# Substitutions in a helical minibinder against a TolC family protein

The target was a TolC family protein from Prevotella, possibly a single domain of it. Its site was almost entirely helical, mixing hydrophobic side chains with polar and charged ones.

Target sequence: MGVGVKYSLSSLFKSNKTIRRAKEQLRLSNTAHSVAAETVNNNMQQAYTMHKQSFVELRTQQKSVELAQQNYQVVSNRYNNQLALITDMIDASNIKLNAELQEVNARINIAYTYYNVRYAAGNI

Starting binder, 94 residues: MSKKIKIIKKKKKKKDGDDDDDEEIIAELIEFAEQLEDNMDSVEDLIDSFLKIVENSDDPELVAKILRSIFQLYDKLEQLYDQYEKLVKFIKKQ

Predicted structure:
Amino acid sequence: MGVGVKYSLSSLFKSNKTIRRAKEQLRLSNTAHSVAAETVNNNMQQAYTMHKQSFVELRTQQKSVELAQQNYQVVSNRYNNQLALITDMIDASNIKLNAELQEVNARINIAYTYYNVRYAAGNI
Amino acid sequence: MSKKIKIIKKKKKKKDGDDDDDEEIIAELIEFAEQLEDNMDSVEDLIDSFLKIVENSDDPELVAKILRSIFQLYDKLEQLYDQYEKLVKFIKKQ
Repeated sequence: MGVGVKYSLSSLFKSNKTIRRAKEQLRLSNTAHSVAAETVNNNMQQAYTMHKQSFVELRTQQKSVELAQQNYQVVSNRYNNQLALITDMIDASNIKLNAELQEVNARINIAYTYYNVRYAAGNI
Repeated sequence: MSKKIKIIKKKKKKKDGDDDDDEEIIAELIEFAEQLEDNMDSVEDLIDSFLKIVENSDDPELVAKILRSIFQLYDKLEQLYDQYEKLVKFIKKQ
């Protein structure tokens, strides 16, 4: 089974005890018929969904950064060959920076949604 | 200080424990904080580059555009600093 890596990046979040506990608690609460059990189930499902969505958001921002970096390279090459204006370089630099900031925010949000799953699971 | 995050989180002894997954996530958060530090440095470098263009330009339309961009870069720098401080506080509480 693979290389026996304890802390591979993708395995860390998939096999995490908190995530497994949240999945198990969600299955158990689906058989409960109390109002309290329904409330816990909804909170757990929302937290789990938000955490799963946070990875999709990161991939979206990574693609945006890649495109902005490619555009910056194109504009930089045109500028160095006197085929683009310095204002084109300024605009490309700002677009690239904004994309990079959005990627950082997406990475941080993975951590925030992870702790929301912990809170919903009572793992405080 | 650009290395505040390293001072807060010293390297940990490798130990079997219930918190191994949390430890890896904290390490990833520390790397994100270091990336924010690098981003702030990049914004400062870009501001310096734009200021040099302003200093060497006689074109008032170019100067006005660059000055507006510089103000936007200072606003971004404040946003980065705010995110950095929030992340550091979060890491400290773990």

The binder's second and third helices lay along the target from around Ile86 to Arg118, also reaching its Leu12, Phe13 and Lys17. All structures and binding effects here were predicted by computation, and none is an experimental finding. Each step made substitutions in the best binder so far, called the parent.

## Step 1: glutamate 31 to aspartate, phenylalanine 50 to tyrosine

This pair brought a large predicted gain and became the parent. Binder Phe50 had rested against target Ile90. Tyrosine kept that contact and added hydrogen bonds to the target's Asn94 and Ile90 backbone. Position 31 had no steady contact before or after, so the new hydroxyl was the likelier cause.

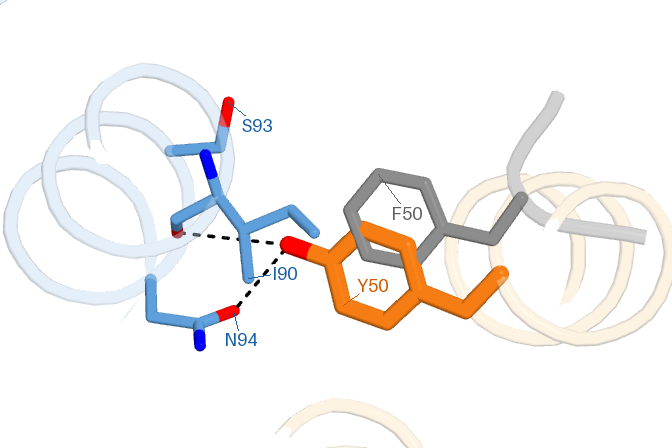
Phenylalanine 50 to tyrosine beside target Ile90, Ser93 and Asn94, with the old side chain gray, the new one orange and target residues blue. Dashes in these pictures mark polar contacts in a single prediction; the description keeps to bonds found in a majority of the models.

## Step 2: leucine 62 to histidine, glutamine 94 to leucine

These substitutions were predicted to strengthen binding and were kept. Binder position 62 shifted from target Ile86 to the more polar Thr87. Leucine, like the glutamine it replaced, lay against target Tyr115, perhaps offering that ring a better hydrophobic partner. Binder Tyr50 traded its backbone hydrogen bond for one to target Ser93.

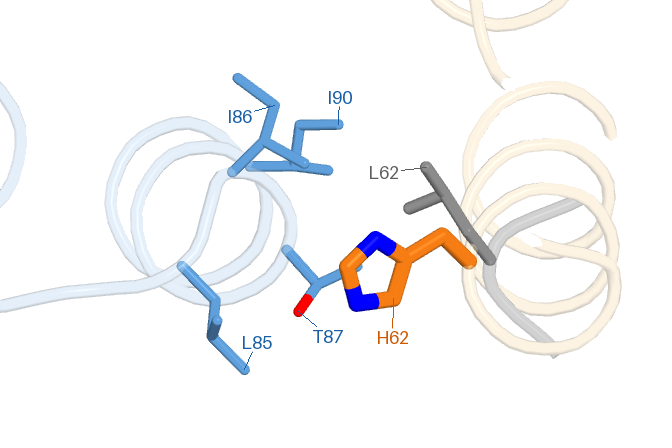
Leucine 62 to histidine, with target Leu85, Ile86, Thr87 and Ile90.

## Step 3: phenylalanine 32 to isoleucine, asparagine 39 to leucine, serine 69 to lysine

The variant was superior by the score and became the parent. Binder Lys69 replaced serine's hydrogen bond to target Asn94 with a salt bridge to Asp91. Position 32 still met target Arg107 and Ile108, while position 39 moved from target Leu101 to Glu100 and Val104. Binder Glu28 also paired with target Arg107, so better charge pairing may have contributed.

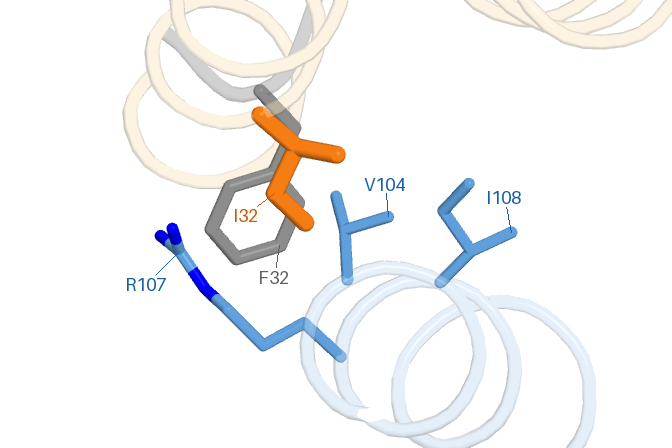
Phenylalanine 32 to isoleucine, with target Val104, Arg107 and Ile108.

## Step 4: isoleucine 25 to phenylalanine, leucine 39 to phenylalanine, phenylalanine 90 to tyrosine

This poorer predicted binder was discarded. Binder Phe39 spread onto target Leu97 and Leu101, but position 25 exchanged target Tyr115 for Ala111, and binder Tyr90 only grazed Tyr115. Binder Leu94 lost that ring too, suggesting that looser packing around it outweighed the added contacts.

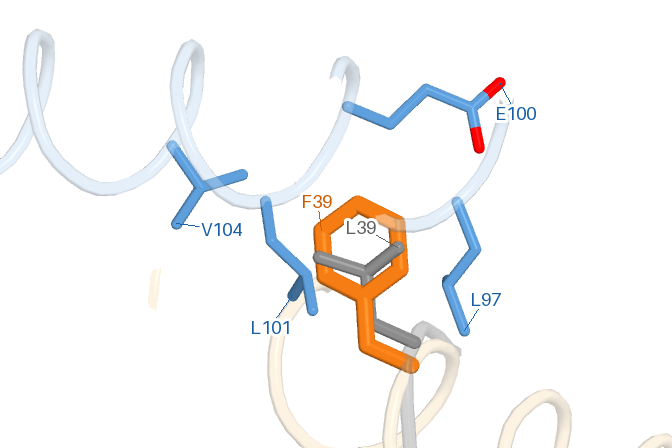
Leucine 39 to phenylalanine, with target Leu97, Glu100, Leu101 and Val104.

## Step 5: leucine 46 to threonine, lysine 69 to tyrosine

The pair was predicted to weaken binding and was dropped. Binder Leu46 had covered target Ser93, Asn94 and Leu97, whereas the shorter threonine scarcely reached Ser93. Tyrosine lay against target Ile90 and Asn94 and hydrogen-bonded to Asp91, but could not supply lysine's charge. Either loss could have mattered.

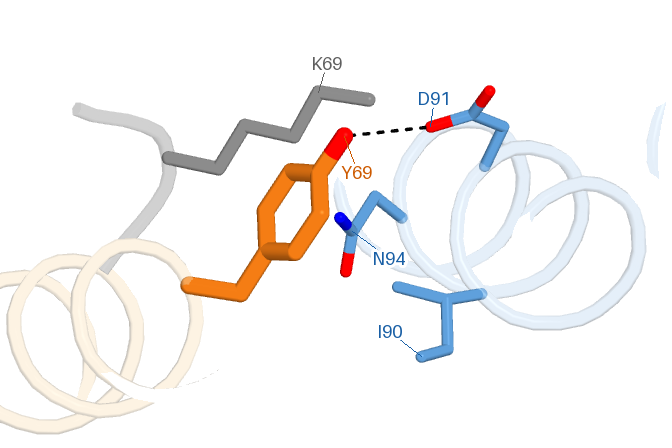
Lysine 69 to tyrosine, with target Ile90, Asp91 and Asn94.

## Step 6: aspartate 19 to tyrosine, isoleucine 53 to valine

Predicted binding was essentially unchanged, so the parent stayed. Binder loop position 19 gave up only a glancing contact with target Arg118. The smaller valine kept target Thr87 but lost Ile90, apparently at little cost.

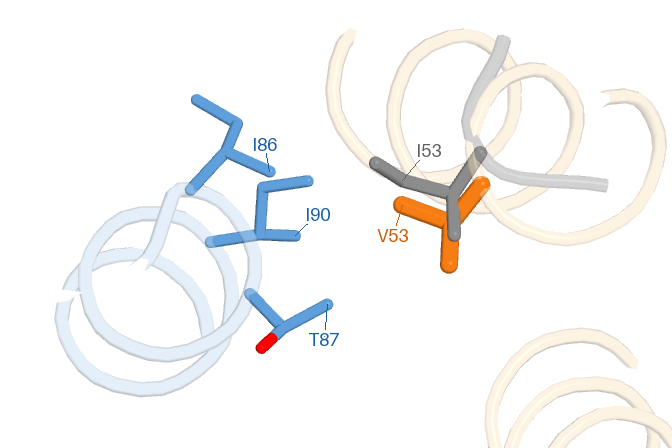
Isoleucine 53 to valine, with target Ile86, Thr87 and Ile90.

## Step 7: tyrosine 50 to histidine, glutamine 83 to histidine

A large predicted loss ruled this variant out. Binder His50 still met target Ile90 but lacked tyrosine's hydrogen bonds to Asp91 and Asn94. Binder position 83 likewise lost its hydrogen bond to target Asn105. Although polar, histidine probably lacked the reach or geometry for these partners.

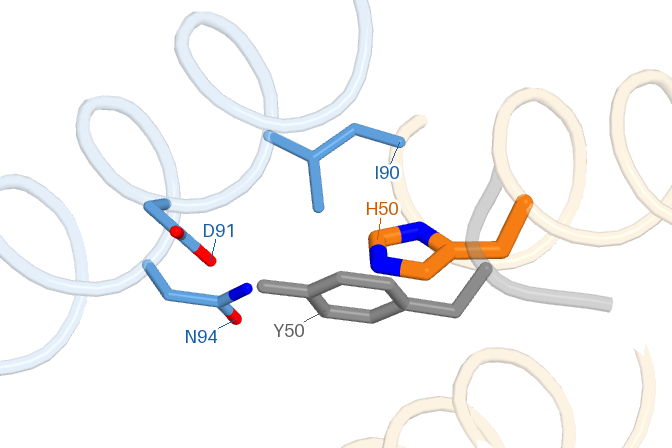
Tyrosine 50 to histidine, with target Ile90, Asp91 and Asn94.

## Step 8: aspartate 31 to tyrosine, serine 42 to asparagine, tyrosine 50 to phenylalanine

The design was inferior by the score and was set aside. Binder Phe50 nestled among target Ile86, Met89 and Ile90 but, lacking a hydroxyl, made no hydrogen bonds. Binder Asp31 had by now formed a salt bridge with target Arg107, which tyrosine forfeited. Position 42 lost only a faint touch on target Leu97, so the polar losses seemed the likelier cause.

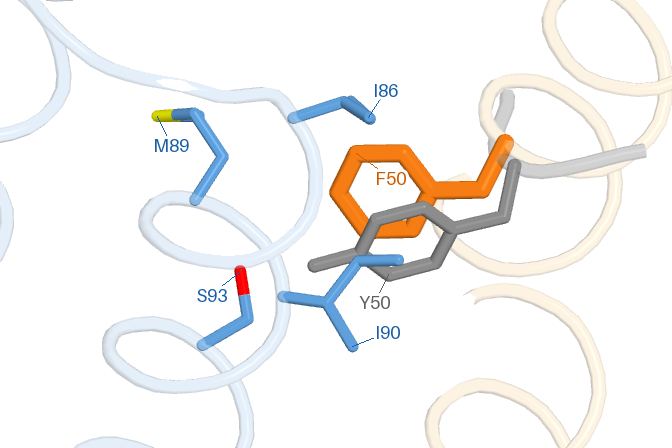
Tyrosine 50 to phenylalanine, with target Ile86, Met89, Ile90 and Ser93 and the old binder overlaid on the new pose.

## Step 9: leucine 36 to methionine, leucine 87 to threonine, phenylalanine 90 to valine

The score was about level, and the parent was retained. Binder Met36 extended from target Val104 to Ile108, while position 87 remained marginal. Valine lost phenylalanine's contacts with target Tyr112 and Tyr115. Either that ring was dispensable or gains elsewhere compensated, such as a hydrogen bond from binder Gln35 to target Glu103.

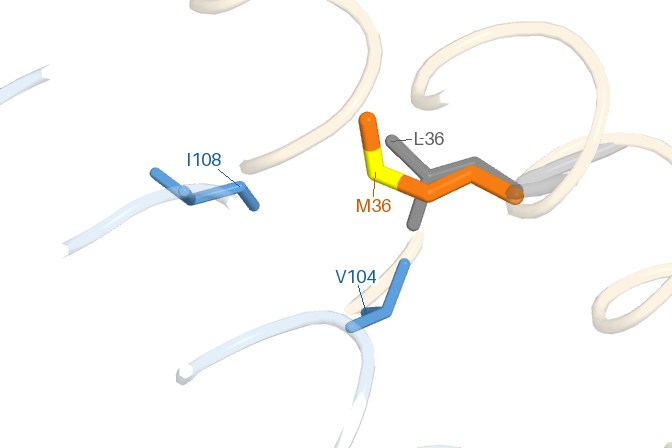
Leucine 36 to methionine, with target Val104 and Ile108 and the old binder overlaid on the new pose.

## Step 10: isoleucine 32 to valine, leucine 46 to lysine, leucine 87 to methionine

These substitutions were predicted to diminish binding and were not kept. Binder Val32 preserved the contacts with target Arg107 and Ile108, and binder Met87 reached Ile108. Lysine hydrogen-bonded to target Ser93 but abandoned leucine's packing on Ser93, Asn94 and Leu97. As in step 5, losing that nonpolar cover was a plausible cost.

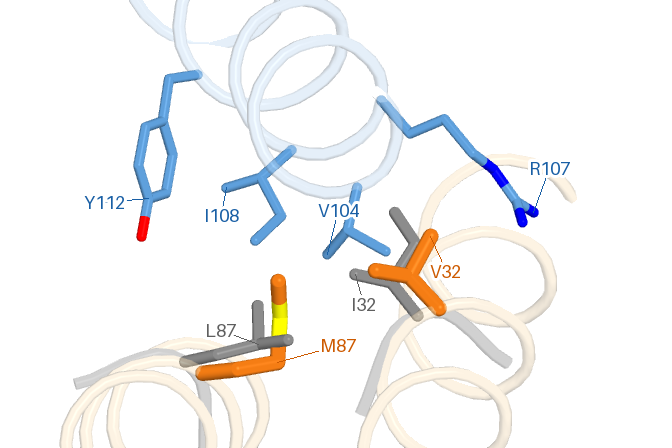
Isoleucine 32 to valine and leucine 87 to methionine, with target Val104, Arg107, Ile108 and Tyr112.

## Step 11: leucine 36 to methionine, isoleucine 53 to methionine, phenylalanine 90 to tryptophan

There was no clear predicted change, and the parent stood. The methionines kept their predecessors' target partners, Val104 for position 36 and Thr87 and Ile90 for position 53. Tryptophan added target Ala111 to Tyr112 and Tyr115, with no evident benefit from its bulk.

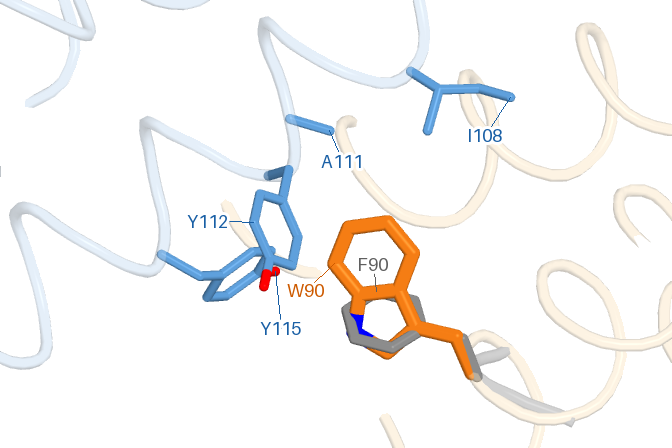
Phenylalanine 90 to tryptophan, with target Ile108, Ala111, Tyr112 and Tyr115 and the old binder overlaid on the new pose.

## Step 12: glutamate 28 to valine, lysine 86 to aspartate

This pair was about neutral by the score and was not adopted. Valine surrendered the salt bridge to target Arg107, suggesting that this bridge was not essential. Binder position 86 merely brushed target Tyr112 with either charge.

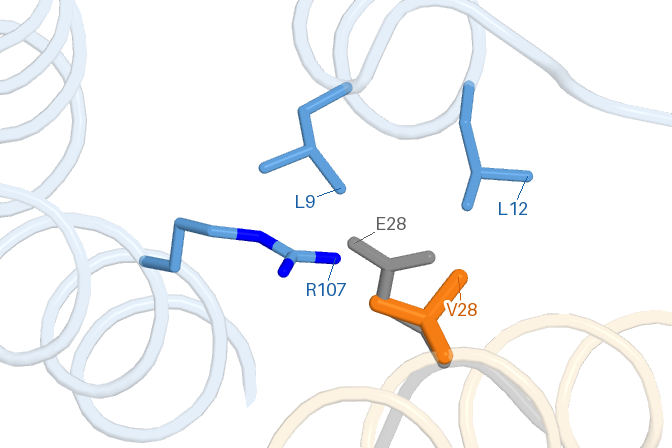
Glutamate 28 to valine, with target Leu9, Leu12 and Arg107 and the old binder overlaid on the new pose.

## Step 13: isoleucine 25 to phenylalanine, alanine 27 to glutamate, valine 43 to threonine

The combination was predicted to boost binding and became the parent. Binder Phe25 kept target Tyr114 and Tyr115 and added Phe13 and Ala111, a largely aromatic setting suited to a ring. Position 27 had no steady contact, and position 43 stayed on target Leu97. Phenylalanine may have helped, but in step 4, where it missed Phe13 and Tyr115, it had accompanied a predicted loss.

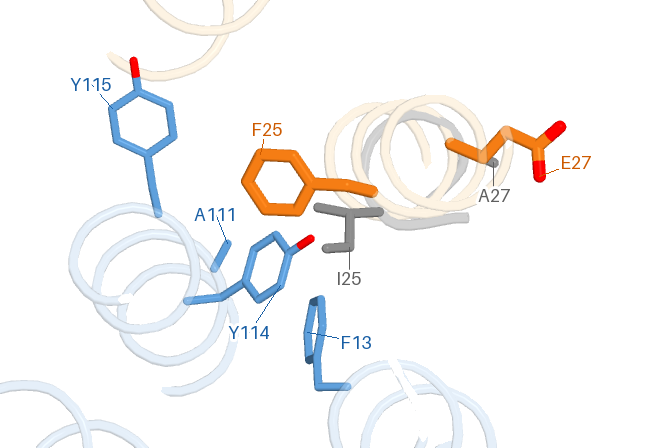
Isoleucine 25 to phenylalanine and alanine 27 to glutamate, with target Phe13, Ala111, Tyr114 and Tyr115 and the old binder overlaid on the new pose.

## Step 14: glutamate 24 to leucine, tyrosine 50 to tryptophan, lysine 69 to glutamine

A predicted loss left the parent in place. Binder Trp50 retained target Ile86 and Ile90 but lost Met89 and the hydrogen bond to Ser93. Neutral glutamine hydrogen-bonded to target Asn94 but gave up the Asp91 salt bridge. Position 24 stayed peripheral, pointing to the other substitutions as likelier causes.

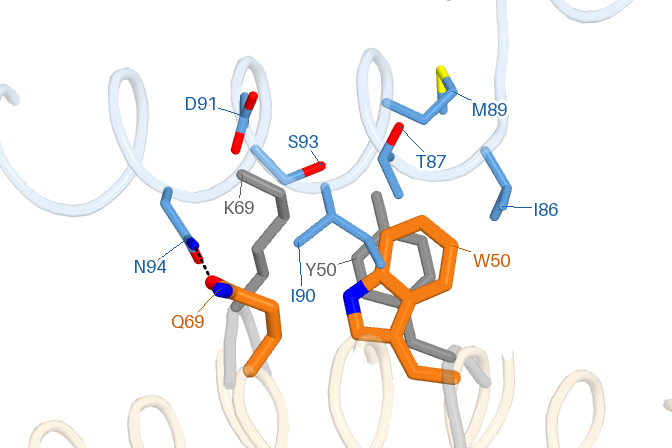
Tyrosine 50 to tryptophan and lysine 69 to glutamine, with target Ile86, Thr87, Met89, Ile90, Asp91, Ser93 and Asn94.

## Step 15: aspartate 18 to asparagine, glutamate 24 to tryptophan

Predicted binding hardly moved, and neither substitution was kept. Binder loop position 18 lost a weak contact with target Lys17. Tryptophan settled against target Phe13, where glutamate had only skimmed Leu12, but this extra packing brought no apparent reward.

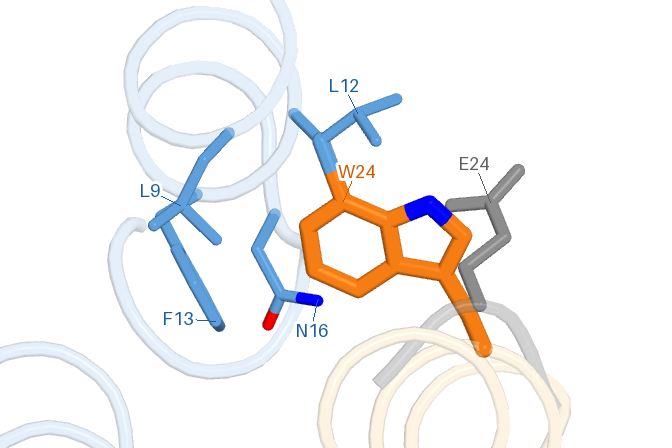
Glutamate 24 to tryptophan, with target Leu9, Leu12, Phe13 and Asn16.

## Step 16: aspartate 18 to glutamate, histidine 62 to methionine

The variant scored much like the parent, which remained. Binder Glu18 found no steady partner, and methionine, like histidine, only grazed target Thr87. Both positions appeared to contribute little.

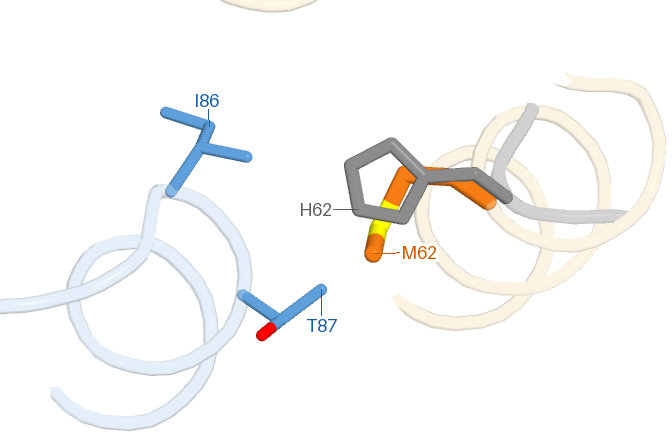
Histidine 62 to methionine, with target Ile86 and Thr87.

## Step 17: aspartate 21 to glutamate, tyrosine 50 to glutamate

This variant was a poorer predicted binder and was discarded. Binder Asp21 had touched target Asn16 and Lys17 and hydrogen-bonded to the Lys17 backbone; the longer glutamate held neither. Binder Glu50 kept target Ile90 and hydrogen-bonded to Asn94 but lost Ile86, Met89 and Ser93. A carboxylate probably suited this hydrophobic patch near target Asp91 poorly.

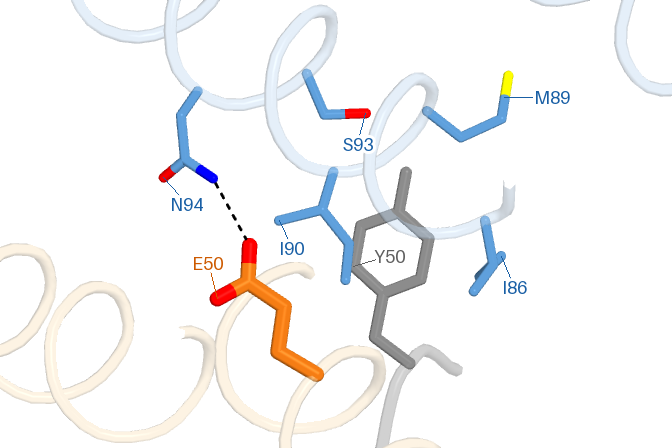
Tyrosine 50 to glutamate, with target Ile86, Met89, Ile90, Ser93 and Asn94.

## Step 18: glutamine 35 to alanine, lysine 69 to alanine

The pair was far inferior by the score and was dropped. Binder Gln35 had hydrogen-bonded to target Glu103 and Arg107 while covering Val104. Binder Lys69 had lain across target Thr87 and Ile90 and paired with Asp91. Alanine was too short for either role, though the share of each could not be separated.

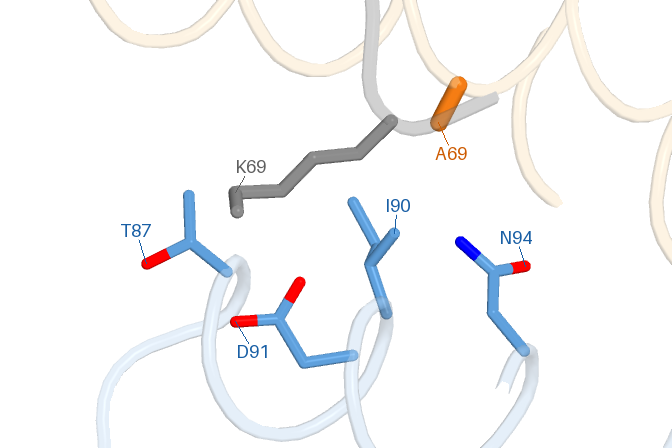
Lysine 69 to alanine, with target Thr87, Ile90, Asp91 and Asn94.

## What the target wants from a binder

The best design came from step 13 and carried the substitutions of steps 1, 2 and 3 as well. It was a far better predicted binder than the start, with a confidently modelled interface.

Final sequence: MSKKIKIIKKKKKKKDGDDDDDEEFIEELIDIAEQLEDLMDSTEDLIDSYLKIVENSDDPEHVAKILRKIFQLYDKLEQLYDQYEKLVKFIKKL

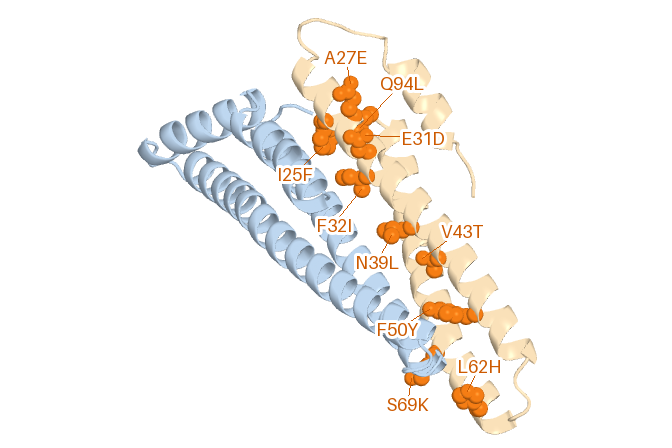
The final complex, with the target pale blue, the binder pale orange and side chains that differ from the start as orange spheres.

Because substitutions came in groups, each preference is an inference. The predictions favored tyrosine at binder position 50, with a ring for target Ile86, Met89 and Ile90 and a hydroxyl for nearby polar groups. They also favored lysine at 69, long enough to cross target Ile90 and charged to meet Asp91. Every variant that replaced either residue scored lower.

Further along, the predictions favored leucine at binder position 46, hydrophobic side chains at 32, 36 and 39 around target Val104 and Ile108, and glutamine at 35 to bridge target Glu103 and Arg107. At the far end, binder Phe25 suited the target's aromatic cluster when it reached Phe13 and Tyr115, and Asp21 held the target's Lys17 backbone.

Extra bulk at binder positions 24 and 90 showed no predicted benefit. The changes to avoid, by these predictions, were polar replacements for binder Leu46 and the removal of hydrogen bonds or charge pairing at positions 35, 50, 69 and 83.